Designing an antibody Fv against the Acetobacter CI repressor

This site on the Acetobacter CI repressor poses a mixed chemical problem. Charged side chains project from short helices, while the glycine turn between them offers little but backbone. A binder has to accommodate both, replacing the water it displaces from polar groups with suitable partners.

Target sequence: MKEAVVDRAIKLAGGPTELARRLNIKAPSIHSWRKIPPKRVLAVAEITGIAPWELRPDLYPTPKTLTGTLLADPQIQIEGELA

Starting design: VH: EVQLVQSGAEVKKPGASVKVSCKASGYTFTSYIIYWVRQAPGQGLEWIGEIYPPNGNTNFNEKFKSRATLTVDTSTSTAYLELSSLRSEDTAVYYCARSPGMAYWGQGTLVTVSS VL: DIQMTQSPSSLSASVGDRVTITCKASQNVKEYVAWFQQKPGKAPKGLIYSADILQSGVPSRFSGSGSGTDFTLTISSLQPEDFATYYCQQNWSDLRTFGQGTKVEIK

Computed backbone of the complex, before any changes:
């Protein structure tokens, strides 16, 4: 069963053949995807504008998770204090 | 203001080759696929092939694969179609277009093949 | 090869009419159909891709729908500048194929 975010990525890219060309793979490979393959997440993110943590939350933590060191960014520290 | 500006019209004899250029501006050339499509006079649209500029990877309509060559020059943001062994039925307007879904098109290049 | 068959081949309509053009694929292409407008003497212009995603700068009177084999382009209120030929195209397979075109004439 293909995850909904995979179908959304394919649709935003303009179709499986457009996505396949930009990834240097054949479209049948994309047809078999249930999840975005780990090594392709960043490329798919750039092509579609979907964040890596939306494509594969199991591989890429959300910004709040990544920004656990809020002390290094005063702007985030102010906004993230309540988080 | 994405623009695709193509080279001028060409007249060729059967058996010759033609090379059509497509200069892109207004966007990051290496981020999008360039398609090539043709339209014979009074006819519909026919896909020839496509190229992804960063790596030069191509895909072709089998009808053209033996005669068509697609290349890019990323330093000038220009894509090229070369079609060899021209026949009279290759007379058409040749277009380049940019992804996604062929959103933007060049103005077209008329190639006339006649003896 | 996946064949795309448009209907009607041509139509005449009045300004303000709702116009519907259909495209039928010879096999399932999911939602991967694009629509194009071509005015006489001009290059085609992309209208819609992936069945229903409107291209940037395209008026909202244009919309697309469909999945599988049956697809529709709708112009909700035809304008004089919409006189053109319209093409569908499938992007499901490695071979991209266009419909034969539908000519829209304004009465």
């Amino acid at each position: 069963m293909k995850e909904a975010v995979v179908d959304r990525a394919i649709k935003l890219a303009g179709g499986p053949t457009e996505l396949a060309r930009r990834l240097n793979i054949k479209a049948p490979s994309i047809h078999s995807w249930r999840k975005i393959p780990p090594k392709r997440v960043l490329a798919v993110a750039e092509i579609t504008g979907i964040a890596p943590w939306e494509l594969r939350p199991d591989l890429y933590p959300t910004p709040k998770t990544l920004t656990g060191t809020l002390l290094a960014d005063p702007q985030i520290q102010i906004e993230g204090e309540l988080a | 203001e994405v623009q695709l500006v193509q080279s001028g019209a060409e007249v060729k004899k059967p058996g010759a080759s033609v090379k059509v250029s497509c200069k892109a501006s207004g966007y990051t050339f290496t981020s999008y696929i360039i398609y090539w499509v043709r339209q014979a006079p009074g006819q519909g649209l026919e896909w020839i092939g496509e190229i992804y500029p960063p790596n030069g990877n191509t895909n072709f309509n089998e009808k053209f694969k033996s005669r068509a060559t697609l290349t890019v020059d990323t330093s000038t943001s220009t894509a090229y179609l070369e079609l060899s062994s021209l026949r009279s039925e290759d007379t058409a307007v040749y277009y380049c277009a940019r992804s996604p879904g062929m959103a933007y098109w060049g103005q077209g290049t008329l190639v006339t093949v006649s003896s | 090869d996946i064949q795309m068959t448009q209907s009607p081949s041509s139509l005449s309509a009045s300004v303000g009419d709702r116009v519907t053009i259909t495209c039928k694929a010879s096999q399932n292409v999911k939602e991967y159909v694009a629509w194009f407008q071509q005015k006489p003497g001009k290059a085609p212009k992309g209208l819609i891709y992936s069945a229903d995603i409107l291209q940037s700068g395209v008026p909202s009177r244009f919309s697309g729908s469909g999945s599988g084999t049956d697809f529709t382009l709708t112009i909700s209120s035809l304008q004089p500048e919409d006189f053109a030929t319209y093409y569908c195209q499938q992007n499901w397979s490695d071979l991209r194929t266009f419909g034969q075109g539908t000519k829209v004439e304004i009465k």

Every structure and every effect on binding described here comes from computation, not experiment. Numbering runs sequentially along each chain. Binder residues are marked VH or VL, and all others belong to the target.

At the start, VH faces the target's Glu18, Arg21, Arg22 and Asn24, while VL mainly covers Ile10 through Thr17. There are salt bridges from VH Glu50 to Arg21 and from VL Asp52 to Lys11. Each step is compared with the baseline, the best design so far.

Step 1. Is VL Y32H, in CDR-L1, bad news for binding?

Result: Yes, predicted binding suffers. VL Tyr32 rests against the target's Ile10, Lys11, Gly15 and Pro16, whereas the histidine variant yields no reliable pose. A smaller, more polar ring probably covers this patch less well. The baseline stays.

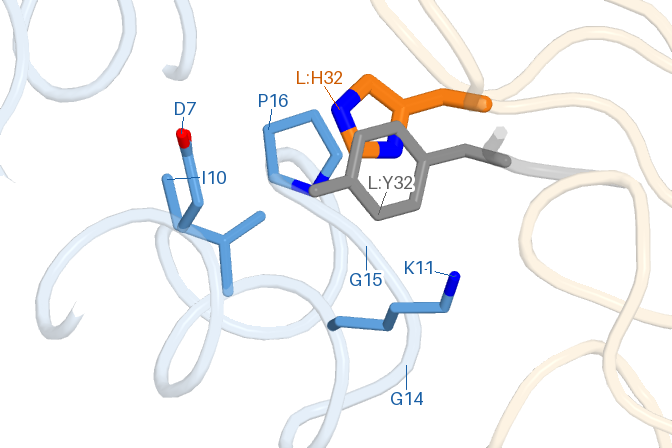
VL Y32H is shown near Ile10, Lys11, Gly15 and Pro16, with the old side chain gray, the new one orange and target residues blue. Here and below, any dashes link polar atoms that lie close in one sampled model; the discussion ignores those that don't recur across predictions.

Step 2. Where does VL R96Y, in CDR-L3, stand relative to the baseline?

Result: Ahead in predicted binding, so it is carried forward. VL Arg96 hydrogen-bonds to Thr17, while tyrosine lies against both Thr17 and Arg21 and hydrogen-bonds to the latter. Removing a positive charge beside the target's arginine plausibly helps too. The backbones of VL Trp92 and VL Asp94 gain hydrogen bonds to Thr17 and Arg21, respectively, though VH Ile33 and VH Tyr52 lose some packing.

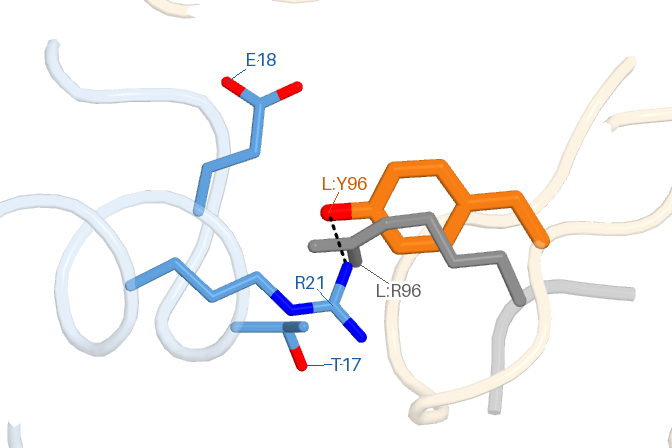
VL R96Y is shown with the target's Thr17, Glu18 and Arg21.

Step 3. If you tried VL N91Y, in CDR-L3, what would you anticipate?

Result: A large decline in predicted binding. In the baseline, VL Asn91 hydrogen-bonds to Glu18 and the backbone of Gly14. With tyrosine, the complex cannot be placed with confidence. A compact amide can approach exposed backbone closely, where a ring probably lacks room.

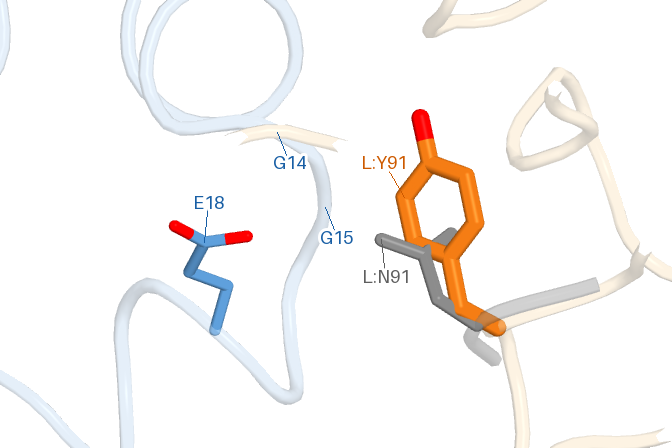
VL N91Y is shown with the target's Gly14, Gly15 and Glu18.

Step 4. Is VL W92Y, in CDR-L3, a gain or a loss?

Result: Seemingly neither, by prediction, so tryptophan stays. Both rings sit against Pro16 and His31, and both variants hydrogen-bond to Thr17 through the backbone. Either aromatic face appears sufficient here.

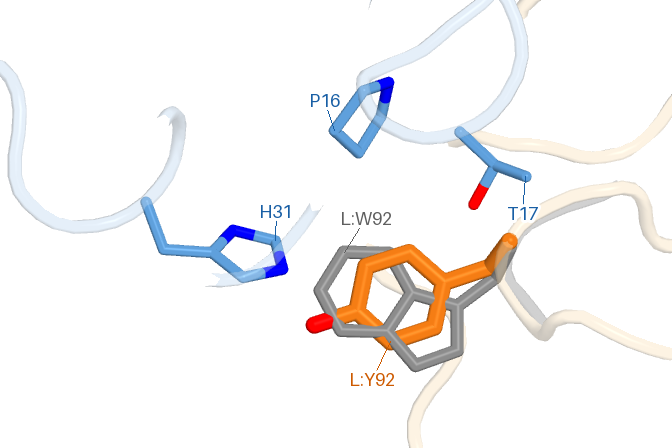
VL W92Y is shown with the target's Pro16, Thr17 and His31.

Step 5. Does VL N91F spell trouble for binding?

Result: Yes, predicted binding suffers badly. Phenylalanine cannot make the side-chain hydrogen bonds that VL Asn91 offers Gly14 and Glu18, and no dependable pose emerges. Since tyrosine fares similarly, a bulky ring seems unsuitable with or without a hydroxyl.

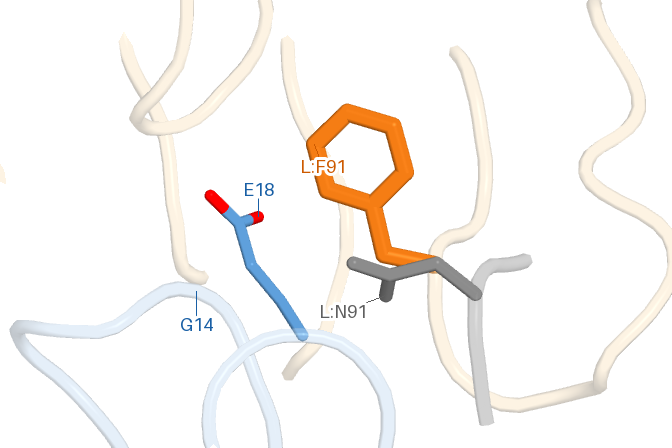
VL N91F is shown with the target's Gly14 and Glu18.

Step 6. Where does VH S99H, in CDR-H3, combined with VL Y32W stand?

Result: Far behind the baseline in predicted binding. VH Ser99 only grazes Glu18 and Arg22, while VL Tyr32 covers Ile10 and Gly14 through Pro16. The double mutant has no trustworthy pose. Both replacements are larger, so crowding is plausible, but neither can be blamed individually.

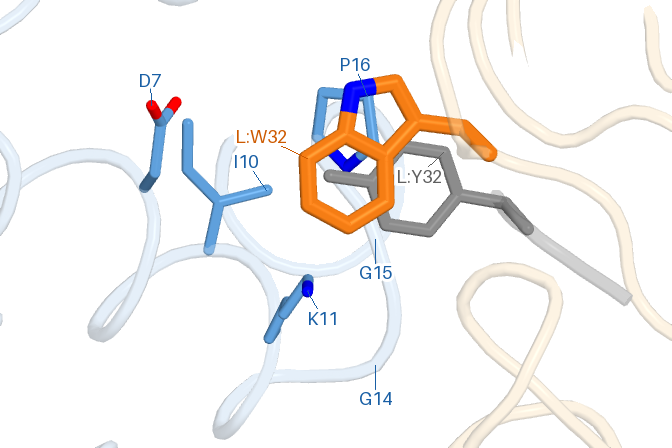
VL Y32W is shown with target residues including Ile10, Gly14, Gly15 and Pro16.

Step 7. What would you expect from VH Y32H, in CDR-H1, together with VH G101A, in CDR-H3?

Result: A predicted improvement, and both mutations join the baseline. VH position 32 brushes Arg22 before and after, and VH position 101 keeps its backbone hydrogen bond to Glu18. These contacts do not explain the gain. Alanine might steady the loop by restricting its backbone, but the two effects cannot be separated.

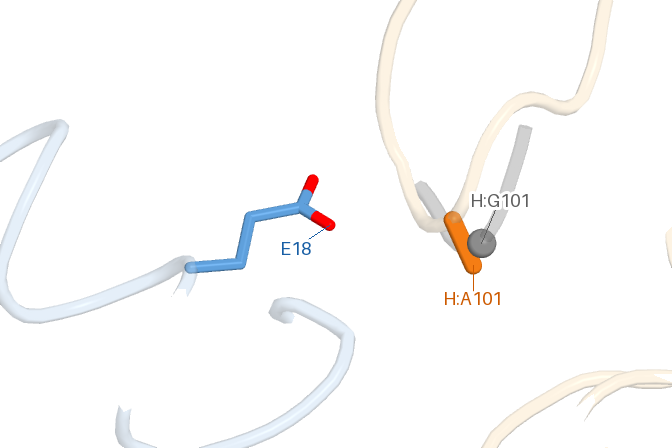
VH G101A is shown with the target's Glu18.

Step 8. Does VH P100V, in CDR-H3, count as a gain or a loss?

Result: The prediction is a wash, and proline stays. VH Pro100 lightly touches Ala13 and Glu18, while valine skims Leu12, Ala13, Gly14 and Arg22. VL Tyr32 also trades packing on Lys11 for Gly14. Exchanging such glancing contacts seems to matter little.

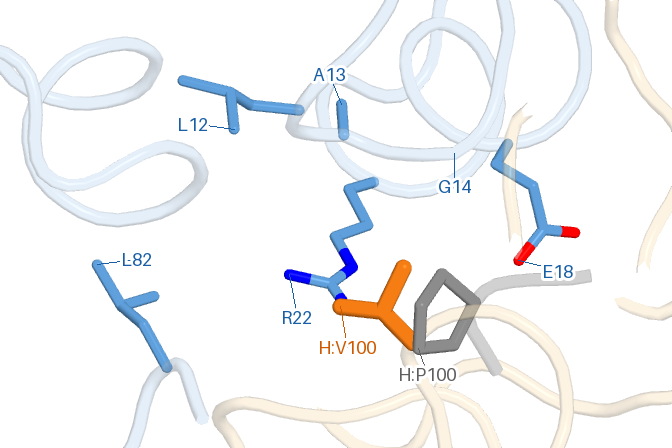
VH P100V is shown with target residues including Leu12, Ala13, Gly14, Glu18 and Arg22.

Step 9. Is the framework mutation VL Y49I bad news?

Result: No, predicted binding rises, and this becomes the baseline. VL Tyr49 lies against Leu12 and Gly14 and hydrogen-bonds to the Leu12 backbone. Isoleucine makes only faint contact with Lys11, Leu12 and Gly14, and VL Tyr32 loses its packing on Lys11. The contacts do not account for the improvement, although a smaller side chain might let the surfaces settle together more comfortably.

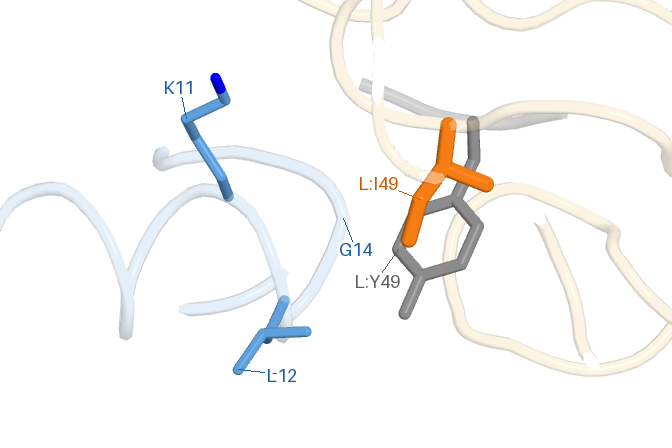
VL Y49I is shown with the target's Lys11, Leu12 and Gly14.

Step 10. How does VL Q55R, in CDR-L2, compare with the baseline?

Result: About level in predicted binding, so it is not kept. Neither glutamine nor arginine makes lasting contact with the target. The added charge apparently finds no steady partner.

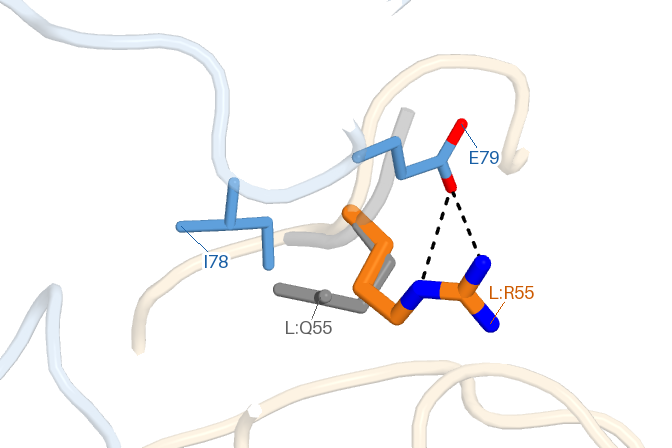
VL Q55R is shown with the target's Ile78 and Glu79, with the old binder laid onto the new pose.

Step 11. If you paired VH H32D with VL Y96L, what would follow?

Result: A decline in predicted binding. VH Asp32 turns a faint contact with Arg22 into a salt bridge, while VL Leu96 keeps the packing on Thr17 but cannot hydrogen-bond to Arg21. Elsewhere, VH Asn59 and VH Ser99 gain hydrogen bonds, and the VH Ser31 backbone loses its bond to Arg22. Losing tyrosine may outweigh the new charge pair, though neither mutation is tested alone.

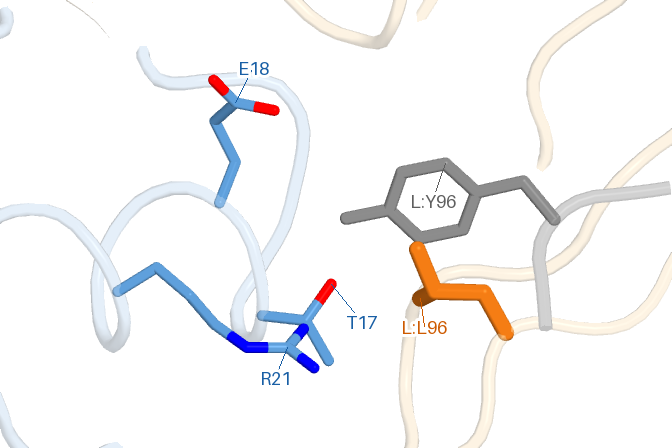
VL Y96L is shown with the target's Thr17, Glu18 and Arg21.

Step 12. Is VH A101K with VL I53Y, in CDR-L2, a gain or a loss?

Result: Seemingly a heavy loss in predicted binding. The baseline has the VH Ala101 backbone bonded to Glu18 and VL Ile53 nestled against Lys11 and Leu12. The variant has no convincing pose. Lysine might seem a natural partner for glutamate, but either enlarged side chain could disturb these close approaches.

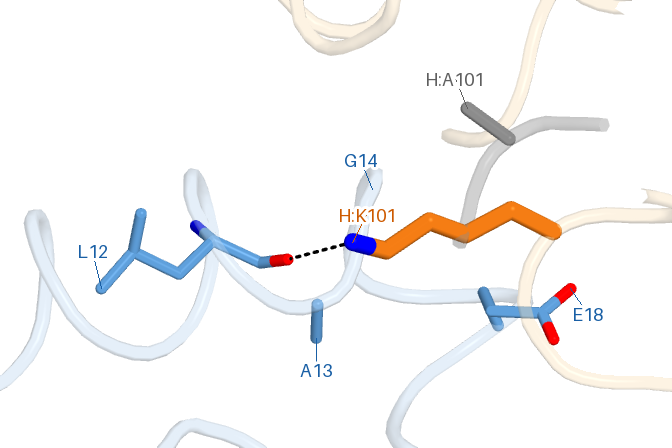
VH A101K is shown with the target's Leu12, Ala13, Gly14 and Glu18.

Step 13. Is VL S50D, in CDR-L2, with VL S93R, in CDR-L3, bad news?

Result: Yes, predicted binding falls sharply. VL Ser50 sits against Lys11 and hydrogen-bonds to its backbone, while VL Ser93 just reaches Thr17. The variant cannot be positioned reliably. Charged aspartate cannot donate a hydrogen bond to a backbone carbonyl as serine can, which may matter, but the arginine could also be responsible.

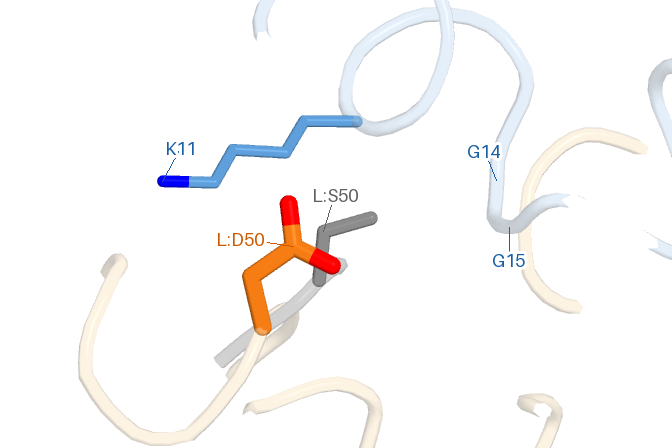
VL S50D is shown with the target's Lys11, Gly14 and Gly15.

Step 14. Where does VH Y35W, in CDR-H1, together with VL Y96N stand?

Result: Far behind in predicted binding. VH Trp35 loses tyrosine's hydrogen bond to Glu18 and hardly meets that residue. VL Asn96 loses the bond to Arg21 and only brushes Thr17. The bonds from VH Asn57 to Asn24 and VH Ala101 to Glu18 also disappear. Both tyrosines seem to hold a hydroxyl at a useful distance, though their shares of the loss are unknown.

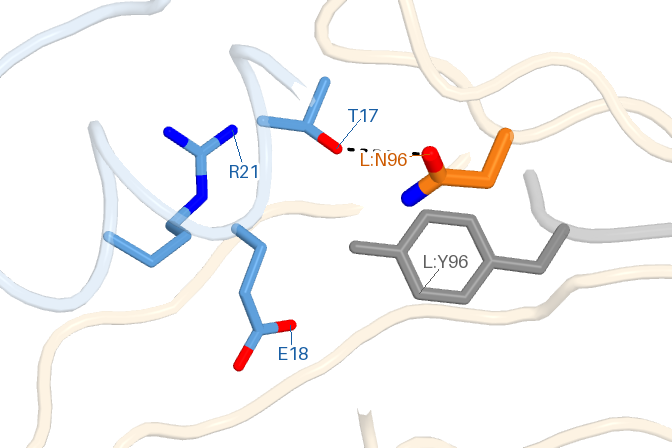
VL Y96N is shown with the target's Thr17, Glu18 and Arg21.

Step 15. What would you anticipate from VH Y35K alone?

Result: A predicted decline. Lysine replaces the hydrogen bond to Glu18 with a salt bridge. VH Ser99 also gains a bond to Glu18, while VH Asn57 loses its bond to Asn24. Stripping water from a charge is costly, and a flexible chain may fill this space less well than tyrosine. A salt bridge is not automatically an upgrade.

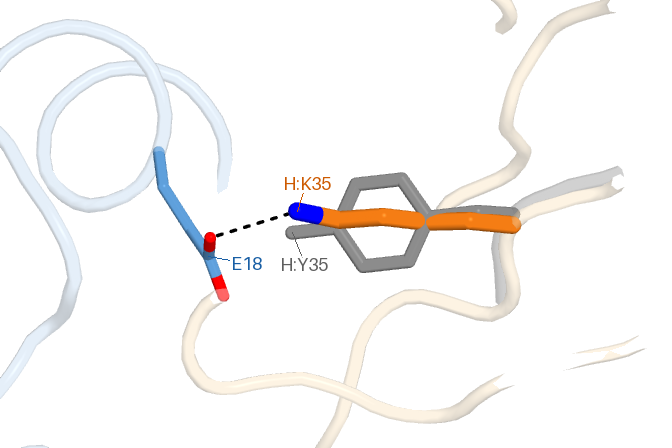
VH Y35K is shown with the target's Glu18.

Step 16. Is VH H32Y with VH Y52F, in CDR-H2, a gain or a loss?

Result: Seemingly a loss in predicted binding. The restored VH Tyr32 leans on Arg22 more than histidine does, and VH Phe52 preserves tyrosine's packing on that same arginine. VH Tyr35 and VL Tyr32 also gain packing. The contacts offer no explanation, and either mutation could be responsible.

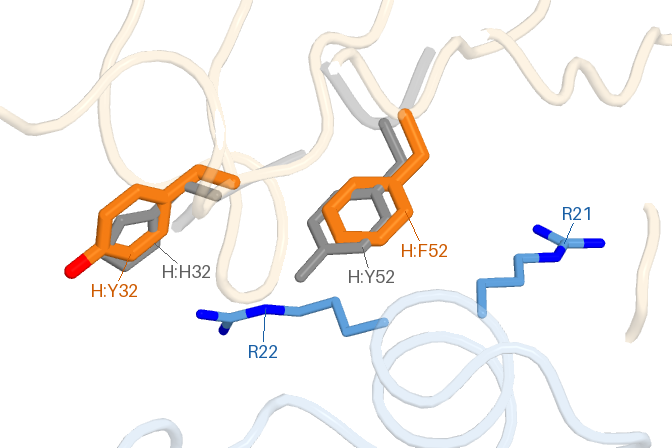
VH Y52F and VH H32Y are shown with the target's Arg21 and Arg22.

The best design overall comes from step 9 and carries VH Y32H, VH G101A, VL Y49I and VL R96Y. It is predicted to bind far better than the start, with moderate confidence in the modelled interface.

Final design: VH: EVQLVQSGAEVKKPGASVKVSCKASGYTFTSHIIYWVRQAPGQGLEWIGEIYPPNGNTNFNEKFKSRATLTVDTSTSTAYLELSSLRSEDTAVYYCARSPAMAYWGQGTLVTVSS VL: DIQMTQSPSSLSASVGDRVTITCKASQNVKEYVAWFQQKPGKAPKGLIISADILQSGVPSRFSGSGSGTDFTLTISSLQPEDFATYYCQQNWSDLYTFGQGTKVEIK

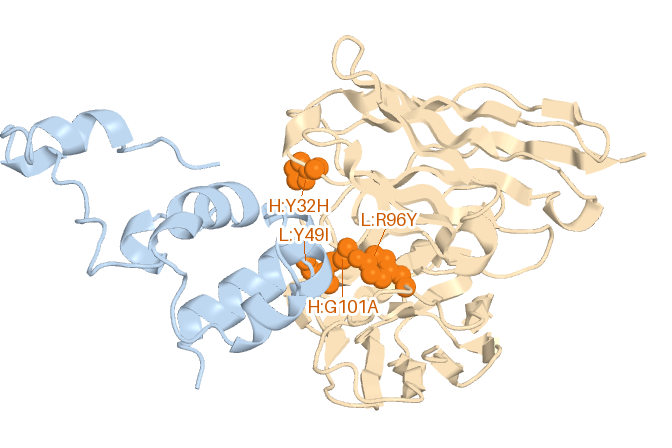
The whole final complex is shown with the target pale blue, the binder pale orange and side chains that differ from the start as orange spheres.

For this target, the predictions favor tyrosines that reach charged residues: VL Tyr96 for Arg21 and VH Tyr35 for Glu18. The best model also surrounds Arg21 with the acids VH Glu50 and VL Asp94, and pairs Lys11 with VL Asp52, although none of these is varied.

Around the glycine turn, the predictions favor the compact polar VL Asn91 and are consistent with keeping VL Ser50, both bonded to target backbone. Pro16 suits aromatic cover, with tyrosine at VL 32 and tryptophan or tyrosine at VL 92. Isoleucine is preferred to tyrosine at VL 49, and VH His32 and VH Ala101 are supported as a pair.

The predictions argue against rings at VL 91, histidine at VL 32, and giving up either tyrosine at VH 35 or VL 96, even for a salt bridge. Enlarging side chains that already sit close to the target looks risky, and extra contacts alone do not promise better predicted binding.